User: How can an antibody grip a surface where acidic, basic and greasy side chains crowd together on strands bordered by loops? The target is a blue (type 1) copper domain-containing protein from Chloroflexota, and the binder is an antibody Fv.

Target: MKAGERVRIELHNGDGVTHDLALPGLGRQTPLVMGKESVTALTFTAEASGVYTYLCSVSGHRQAGMEGRLLVTP

Starting design: VH: EVQLVQSGAEVKEPGSSVKVSCKASGGNFKNFNISWVRQAPGQGLEWMGVINPLYGKTNYAQKFQGRVTITADESTTTVYMELSSLRSDDTALYYCARLIPITIYSENDKVPSQPWGQGTLVTVSS VL: AIRMTQSPSSLSASVGDRVTITCRASQSVSSFLNWYQQKPGKAPKVLIYGGSLLDSGVPSRFSGSGSGTDFTLTISRLQPEDFATYYCQQYKFSVRSFGGGTKVEIK

A model of the two together, with the target as the first chain:
Amino acid sequence: MKAGERVRIELHNGDGVTHDLALPGLGRQTPLVMGKESVTALTFTAEASGVYTYLCSVSGHRQAGMEGRLLVTP
Amino acid sequence: EVQLVQSGAEVKEPGSSVKVSCKASGGNFKNFNISWVRQAPGQGLEWMGVINPLYGKTNYAQKFQGRVTITADESTTTVYMELSSLRSDDTALYYCARLIPITIYSENDKVPSQPWGQGTLVTVSS
Amino acid sequence: AIRMTQSPSSLSASVGDRVTITCRASQSVSSFLNWYQQKPGKAPKVLIYGGSLLDSGVPSRFSGSGSGTDFTLTISRLQPEDFATYYCQQYKFSVRSFGGGTKVEIK
Repeated sequence: MKAGERVRIELHNGDGVTHDLALPGLGRQTPLVMGKESVTALTFTAEASGVYTYLCSVSGHRQAGMEGRLLVTP
Repeated sequence: EVQLVQSGAEVKEPGSSVKVSCKASGGNFKNFNISWVRQAPGQGLEWMGVINPLYGKTNYAQKFQGRVTITADESTTTVYMELSSLRSDDTALYYCARLIPITIYSENDKVPSQPWGQGTLVTVSS
Repeated sequence: AIRMTQSPSSLSASVGDRVTITCRASQSVSSFLNWYQQKPGKAPKVLIYGGSLLDSGVPSRFSGSGSGTDFTLTISRLQPEDFATYYCQQYKFSVRSFGGGTKVEIK
């Protein structure tokens, strides 16, 4: 994606375990998704180019592989 | 690239069961939620249920609760859907479809593919 | 389970027409609604995610709008390849549900 684009990130909670989605470099975090809800989301504009980490902030979940990178090009 | 390949067509007697397989190739099987959807001839899409292969967790539509069982075999990267007590109105094309746990949308970027299997025709003789 | 009611169930239209299809949920699904296109003999193909976001390669004549319970799919200038059946699907809850479909036929 390019800087200045609107971005939506969805976390699909098909496993029923409590999750959220955070982007610490942008100071953004979703509400927790739990119970019978199956999705949570973030919408934002990526103003600066760079590589941003997204992750689940629930203890242990990032280390279990709930993370990724978002590349923003100029 | 993720592909879903389903088992072949089946003809079944009323009262019997059918077990349809859906083999996933490509990607990480643990990060896949697999849904099952059927479509009777000339009818719309009907969601049946979903499995999370990582935890073995399932959710079923109420219409199918008690008749449908969805299971996963990580060693073969295959999901199975078994429907029991078959009747003629269970004649349908059965699809598996993948959900990606984290999806990124933007104005100009591709949404990650949500592949569907080719479908498995199950015919229940009347 | 959440009931999804699509209207109309079928319609006839000519190339170049503006087509509007609605989908109503029995309770709020926020923005968590997809639109699919299905042609005969093929698996469904997603057109729109999250109520309004076009899938890659989907022509800009397709648009989605709405949130909560009321959603609309619009085709601004119908093309020959758009004659198909369209489905909405909610994904807010773990038990998903499809609308009944809208068949768009050539007039």

Advisor: Every structure and outcome here is predicted, and none is measured. H: and L: mark the binder's heavy and light chains, and unprefixed residues belong to the target. Numbering is sequential along each chain. Each round is compared with the current lead, initially the starting design.

User: The first round makes L:S31E and L:Y91L. L:Ser31 in CDR-L1 hydrogen-bonds to Arg8, while L:Tyr91 in CDR-L3 bonds to Glu10 and Ser38 and lies against His12 and Val39. Is the pair predicted to be deleterious to binding?

Advisor: Yes, and no reliable pose emerges. Leucine lacks tyrosine's ring and hydroxyl, a possible cause, though this round cannot separate the substitutions.

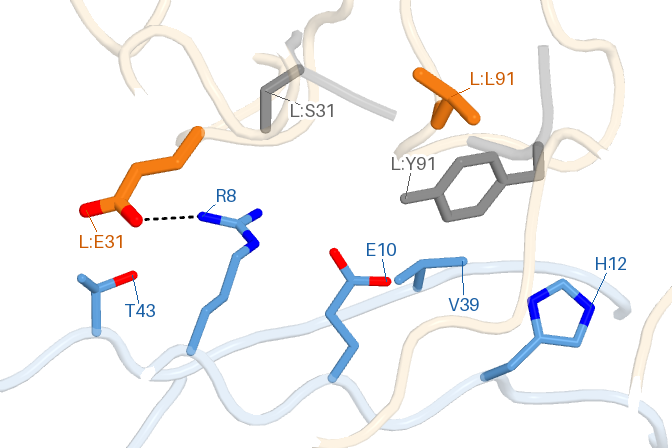
L:Y91L and L:S31E near Arg8, Glu10, His12 and Val39, with old side chains gray, new ones orange and target residues blue. These views use one predicted model apiece and draw its polar contacts as dashes; the discussion ignores those that don't recur across predictions.

User: What do H:I104Q, L:G50S and L:F93I do to predicted affinity? H:Ile104 in CDR-H3 nestles against Ile9, Tyr54 and Leu70, L:Gly50 grazes Arg8 and Glu10, and the L:Phe93 backbone bonds to Ser38.

Advisor: They lower it, leaving the binder's placement uncertain. A polar amide in a greasy patch is suspect, but any of the three could contribute.

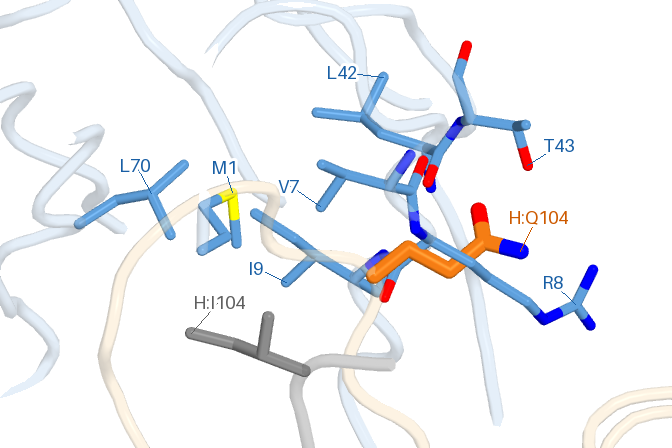
H:I104Q laid onto the earlier pose, near Val7, Ile9 and Leu70.

User: L:Ser94 hydrogen-bonds to the Lys36 backbone through both its main chain and its hydroxyl. Say whether L:S94D hurts or helps modelled binding.

Advisor: It hurts, and the complex cannot be placed confidently. A carboxylate may be poorly tolerated beside backbone carbonyls and the acidic Glu37.

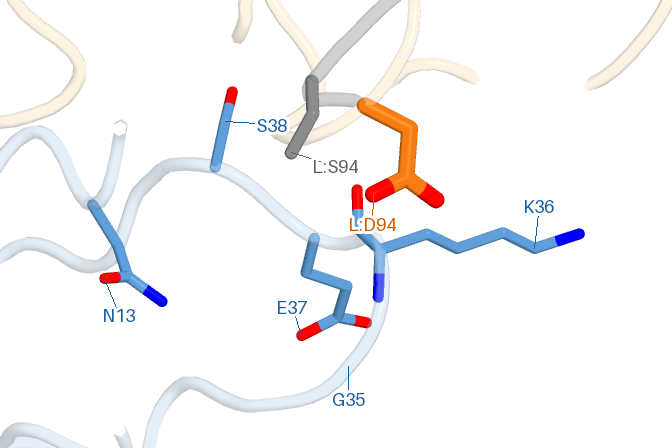
L:S94D laid onto the earlier pose, beside Lys36, Glu37 and Ser38.

User: Is H:I104Q alone, replacing the isoleucine against Ile9, Tyr54 and Leu70, predicted to be deleterious?

Advisor: Yes, again without a trustworthy pose. This substitution suffices for a loss, probably because it buries a polar group among hydrophobic ones.

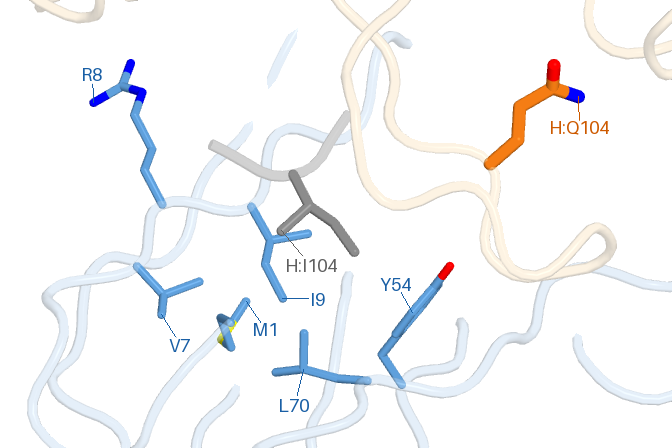
H:I104Q laid onto the earlier pose, among Ile9, Tyr54 and Leu70.

User: What does L:S31E alone, replacing the serine bonded to Arg8, do to predicted affinity?

Advisor: Nothing meaningful, so the lead stays. Glutamate forms a salt bridge with Arg8, perhaps just trading one exposed polar interaction for another. That points to L:Y91L as the first round's problem.

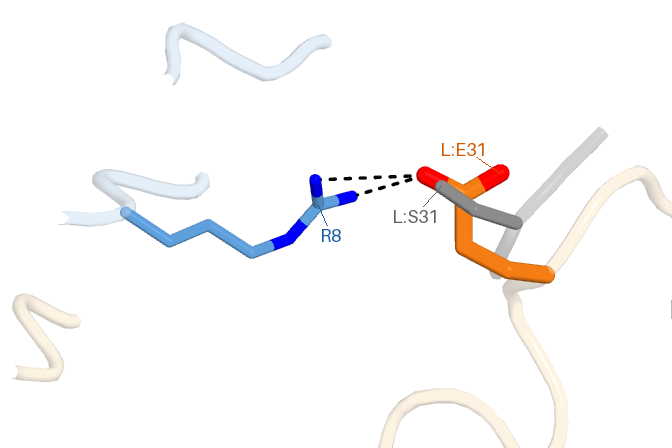
L:S31E beside Arg8.

User: Say whether L:Y91P with L:S94N hurts or helps computed binding. The tyrosine meets Glu10, His12, Ser38 and Val39, and the serine holds Lys36.

Advisor: The pair hurts, with no dependable pose. Proline removes the aromatic ring and constrains the loop, which may matter, but asparagine's share is unknown.

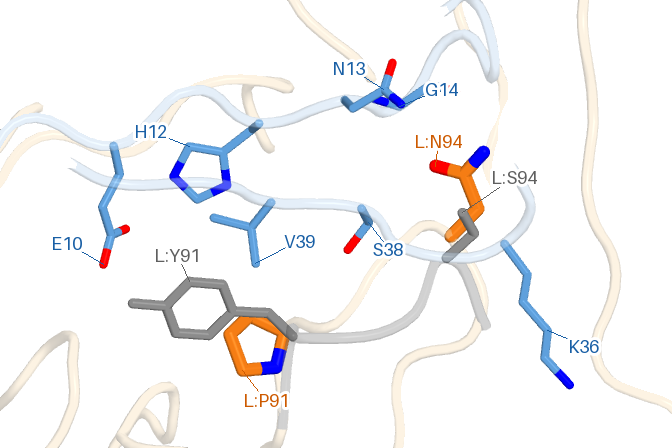
L:Y91P and L:S94N laid onto the earlier pose, near Glu10, His12, Lys36 and Val39.

User: Is H:N52H with L:Y91I predicted to be deleterious? H:Asn52 in CDR-H2 rests against Asp15, and L:Tyr91 spans Glu10, His12 and Val39.

Advisor: Yes, and the pose is again unresolved. Three different replacements of L:Tyr91 accompany losses, suggesting its ring matters, although none comes alone.

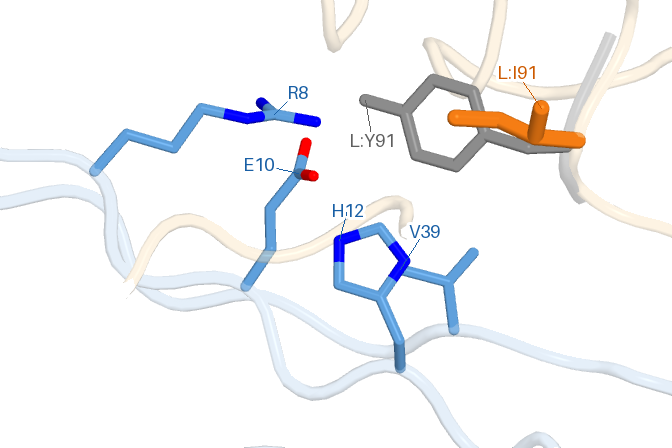
L:Y91I laid onto the earlier pose, near Glu10, His12 and Val39.

User: What do H:L99K and H:P101K, both in CDR-H3, do to predicted affinity? H:Leu99 has no lasting target contact, and H:Pro101 pairs backbone to backbone with His12.

Advisor: They raise it, and both enter the current lead. H:Lys99 reaches His12, while H:Lys101 keeps the backbone bond. Positive charge may suit the neighbourhood of Glu10 and Asp15, though neither lysine can be credited separately.

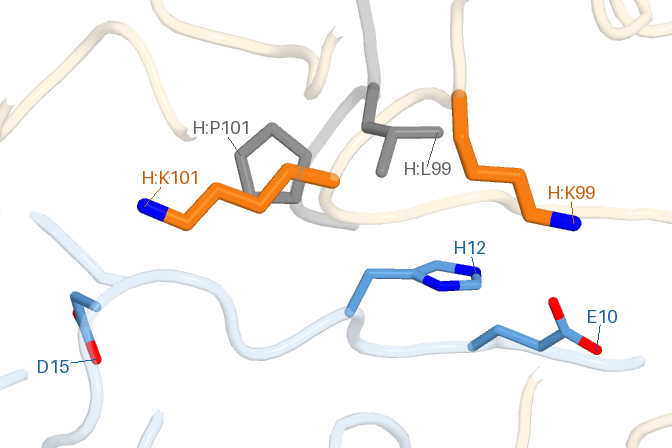
H:P101K and H:L99K near Glu10, His12 and Asp15.

User: H:Phe32 in CDR-H1 makes no consistent contact with the target. Say whether H:F32S hurts or helps modelled binding.

Advisor: It helps and is kept. Serine makes no steady contact either, so the contacts do not explain the gain.

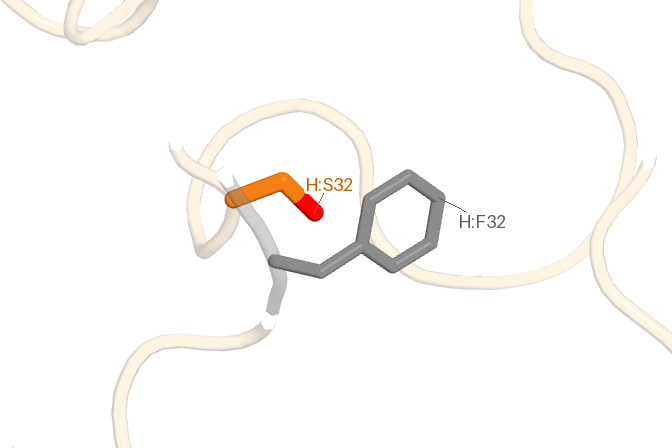
H:F32S, with no target residue close enough to draw.

User: Are H:N52S, H:T103I and L:S94L together predicted to be deleterious? H:Asn52 now touches Gly14 and Asp15, H:Thr103 pairs with the Glu10 backbone, and L:Ser94 bonds to Lys36.

Advisor: No, they are advantageous, and all carry forward. H:Ser52 stays against Asp15, and H:Ile103 adds contact with His12. L:Leu94 settles among Gly14, Gly16, Lys36, Glu37 and Ser38. Both backbone pairings survive, so the extra nonpolar packing plausibly drives this shared gain.

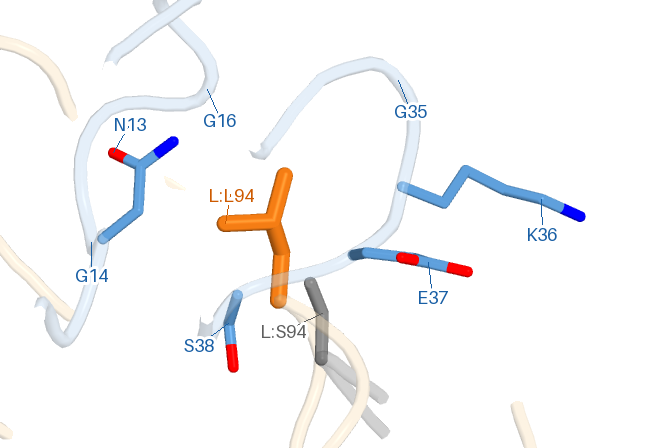
L:S94L among Gly14, Gly16, Lys36, Glu37 and Ser38.

User: What do H:Y105W, H:N108H and L:R96K do to predicted affinity? H:Tyr105 lies along Arg8 and bonds to it and Glu10, H:Asn108 brushes Glu5, and L:Arg96 bonds to Ser38.

Advisor: It holds steady, and none is adopted. Tryptophan keeps only the backbone pairing with Arg8, histidine gains hydrogen bonds to Glu5, and lysine still bonds to Ser38. Gains and losses may cancel.

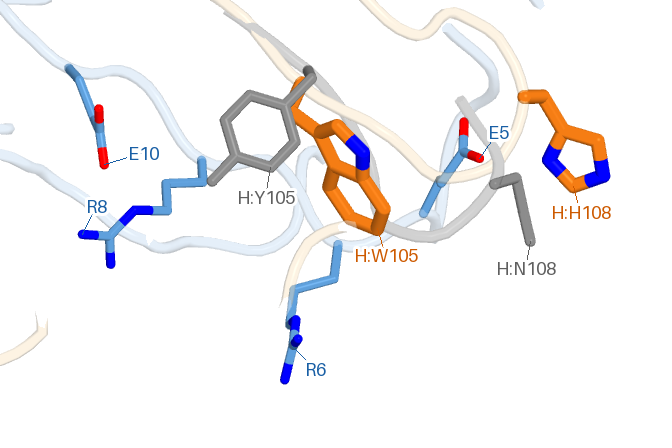
H:Y105W and H:N108H near Glu5, Arg8 and Glu10.

User: Say whether H:S52D, H:S106D and L:L94N hurt or help computed binding. H:Ser52 touches Asp15, H:Ser106 bonds to Glu5, and L:Leu94 sits between the Gly14 and Lys36 loops.

Advisor: They hurt and are dropped. The new aspartates face like charges, Asp15 and Glu5 respectively. L:Asn94 bonds to the Gly35 and Lys36 backbones but gives up most of leucine's packing. Repulsion and lost packing could both contribute.

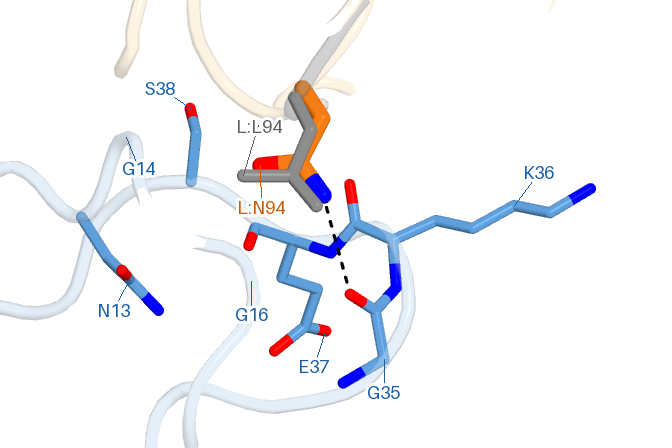
L:L94N near Gly14, Gly35 and Lys36.

User: L:Phe93 now leans on Lys36 and Glu37. Is L:F93Y predicted to be deleterious?

Advisor: No, it is neutral, and phenylalanine stays. Tyrosine touches the same residues, and its hydroxyl apparently finds no useful partner.

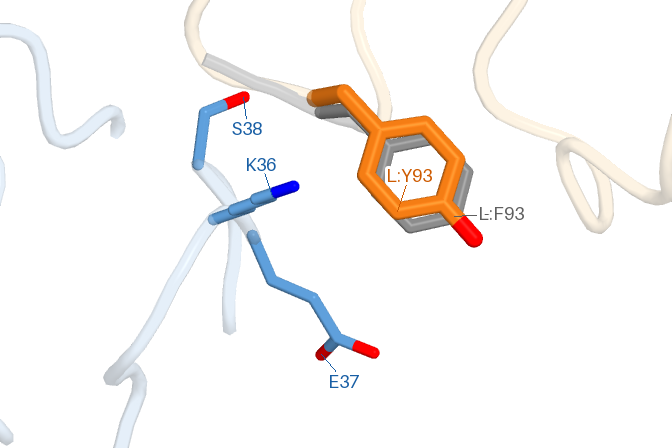
L:F93Y beside Lys36 and Glu37.

User: H:Tyr55 in CDR-H2 contacts Asp15 and His19. What does H:Y55F do to predicted affinity?

Advisor: It raises it and joins the current lead. The ring leaves Asp15 and meets His19, His61, Ala64 and Met66. Shedding the hydroxyl probably lets it settle into this less polar patch.

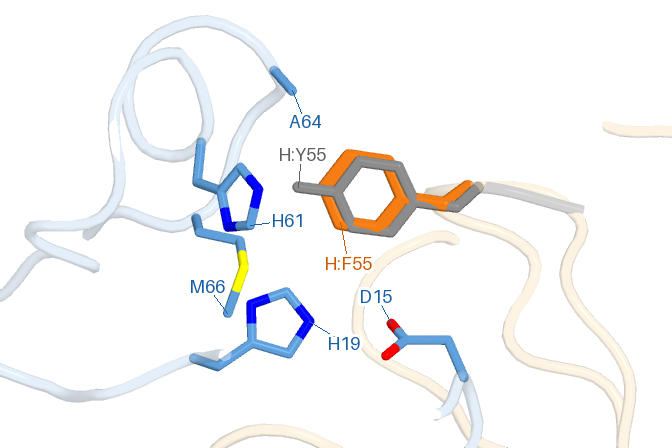
H:Y55F near His19, His61, Ala64 and Met66.

User: Say whether H:I100D with H:E107D hurts or helps modelled binding. H:Ile100 only skims His12, while H:Glu107 has a backbone pairing and a salt bridge with Arg6.

Advisor: The pair helps and is retained. H:Asp100 remains marginal to His12, and H:Asp107 scarcely reaches Arg6. The contacts offer no explanation, though the salt bridge seems dispensable.

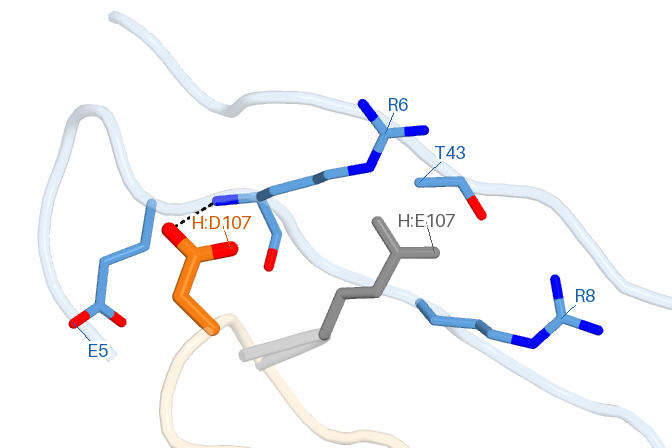
H:E107D near Glu5, Arg6 and Arg8.

User: H:Tyr105 rests against Arg8 and Glu10 and hydrogen-bonds to both. Is H:Y105M predicted to be deleterious?

Advisor: Yes, so tyrosine stays. Methionine keeps the backbone pairing and touches both residues, but loses the side-chain hydrogen bonds. Tryptophan also loses those in its neutral round, so the aromatic ring may matter too, although that round includes other substitutions.

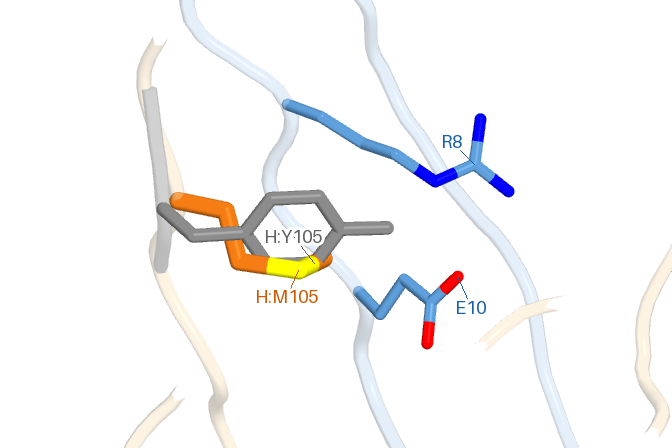
H:Y105M beside Arg8 and Glu10.

User: What do H:I103W and H:N108T do to predicted affinity? H:Ile103 pairs with the Glu10 backbone and touches His12, while H:Asn108 hardly meets Glu5.

Advisor: They raise it, and both are kept. Tryptophan covers Glu10 as well as His12, and threonine bonds to Glu5 through backbone and side chain. Either could supply the gain.

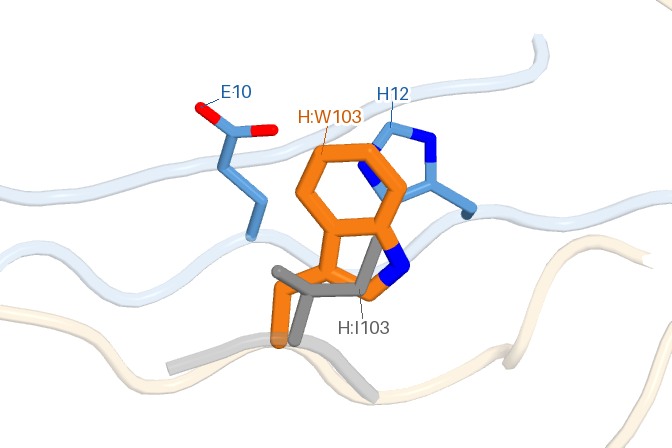
H:I103W beside Glu10 and His12.

User: Say whether H:W103I with L:F32Y hurts or helps computed binding. H:Trp103 covers Glu10 and His12, and L:Phe32 touches Val39.

Advisor: Neither, so the lead is unchanged. Isoleucine keeps the backbone pairing and His12 contact, and tyrosine still touches Val39. This hints that H:N108T matters more than tryptophan in the preceding round, unless L:F32Y masks a loss.

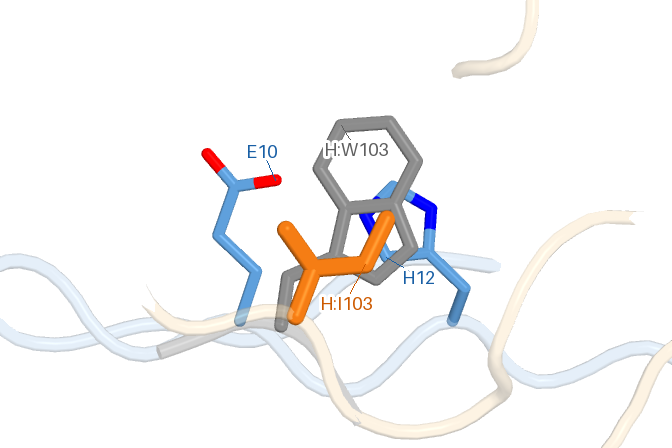
H:W103I beside Glu10 and His12.

User: Which design comes out best overall?

Advisor: The lead formed by adding H:I103W and H:N108T. It also carries H:F32S, H:N52S, H:Y55F, H:L99K, H:I100D, H:P101K, H:E107D and L:S94L. It is predicted to bind far better than the start, with a confidently modelled interface.

Final design: VH: EVQLVQSGAEVKEPGSSVKVSCKASGGNFKNSNISWVRQAPGQGLEWMGVISPLFGKTNYAQKFQGRVTITADESTTTVYMELSSLRSDDTALYYCARKDKIWIYSDTDKVPSQPWGQGTLVTVSS VL: AIRMTQSPSSLSASVGDRVTITCRASQSVSSFLNWYQQKPGKAPKVLIYGGSLLDSGVPSRFSGSGSGTDFTLTISRLQPEDFATYYCQQYKFLVRSFGGGTKVEIK

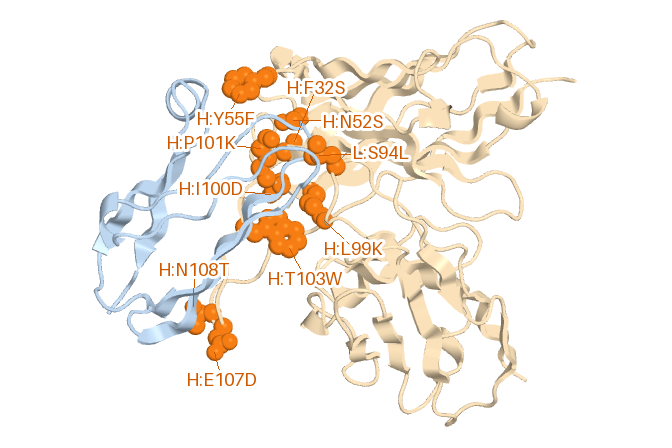
The final complex, with the target pale blue, the binder pale orange and side chains that differ from the start as orange spheres.

User: What does this target want from a binder?

Advisor: The predictions favor a CDR-H3 that runs alongside the target's strand, with H:Lys101, H:Trp103 and H:Tyr105 pairing backbones with His12, Glu10 and Arg8. Between them, H:Ile102 and H:Ile104 supply hydrophobic contact around Tyr54. An aromatic suits H:105, while H:103 appears to accept isoleucine or tryptophan. The acidic residues seem best met by lysine or small hydroxyl side chains: H:Lys101 and H:Ser52 at Asp15, and H:Ser106 and H:Thr108 at Glu5.

Around that strand, the models favor phenylalanine at H:55 by His61 and Ala64, tyrosine at L:91 against His12 and Val39, and leucine at L:94 between the loops. They disfavor glutamine at H:104, methionine at H:105 and aspartate at L:94. Less certainly, since these changes come in groups, they argue against removing the L:Tyr91 ring or placing acids at H:52 and H:106.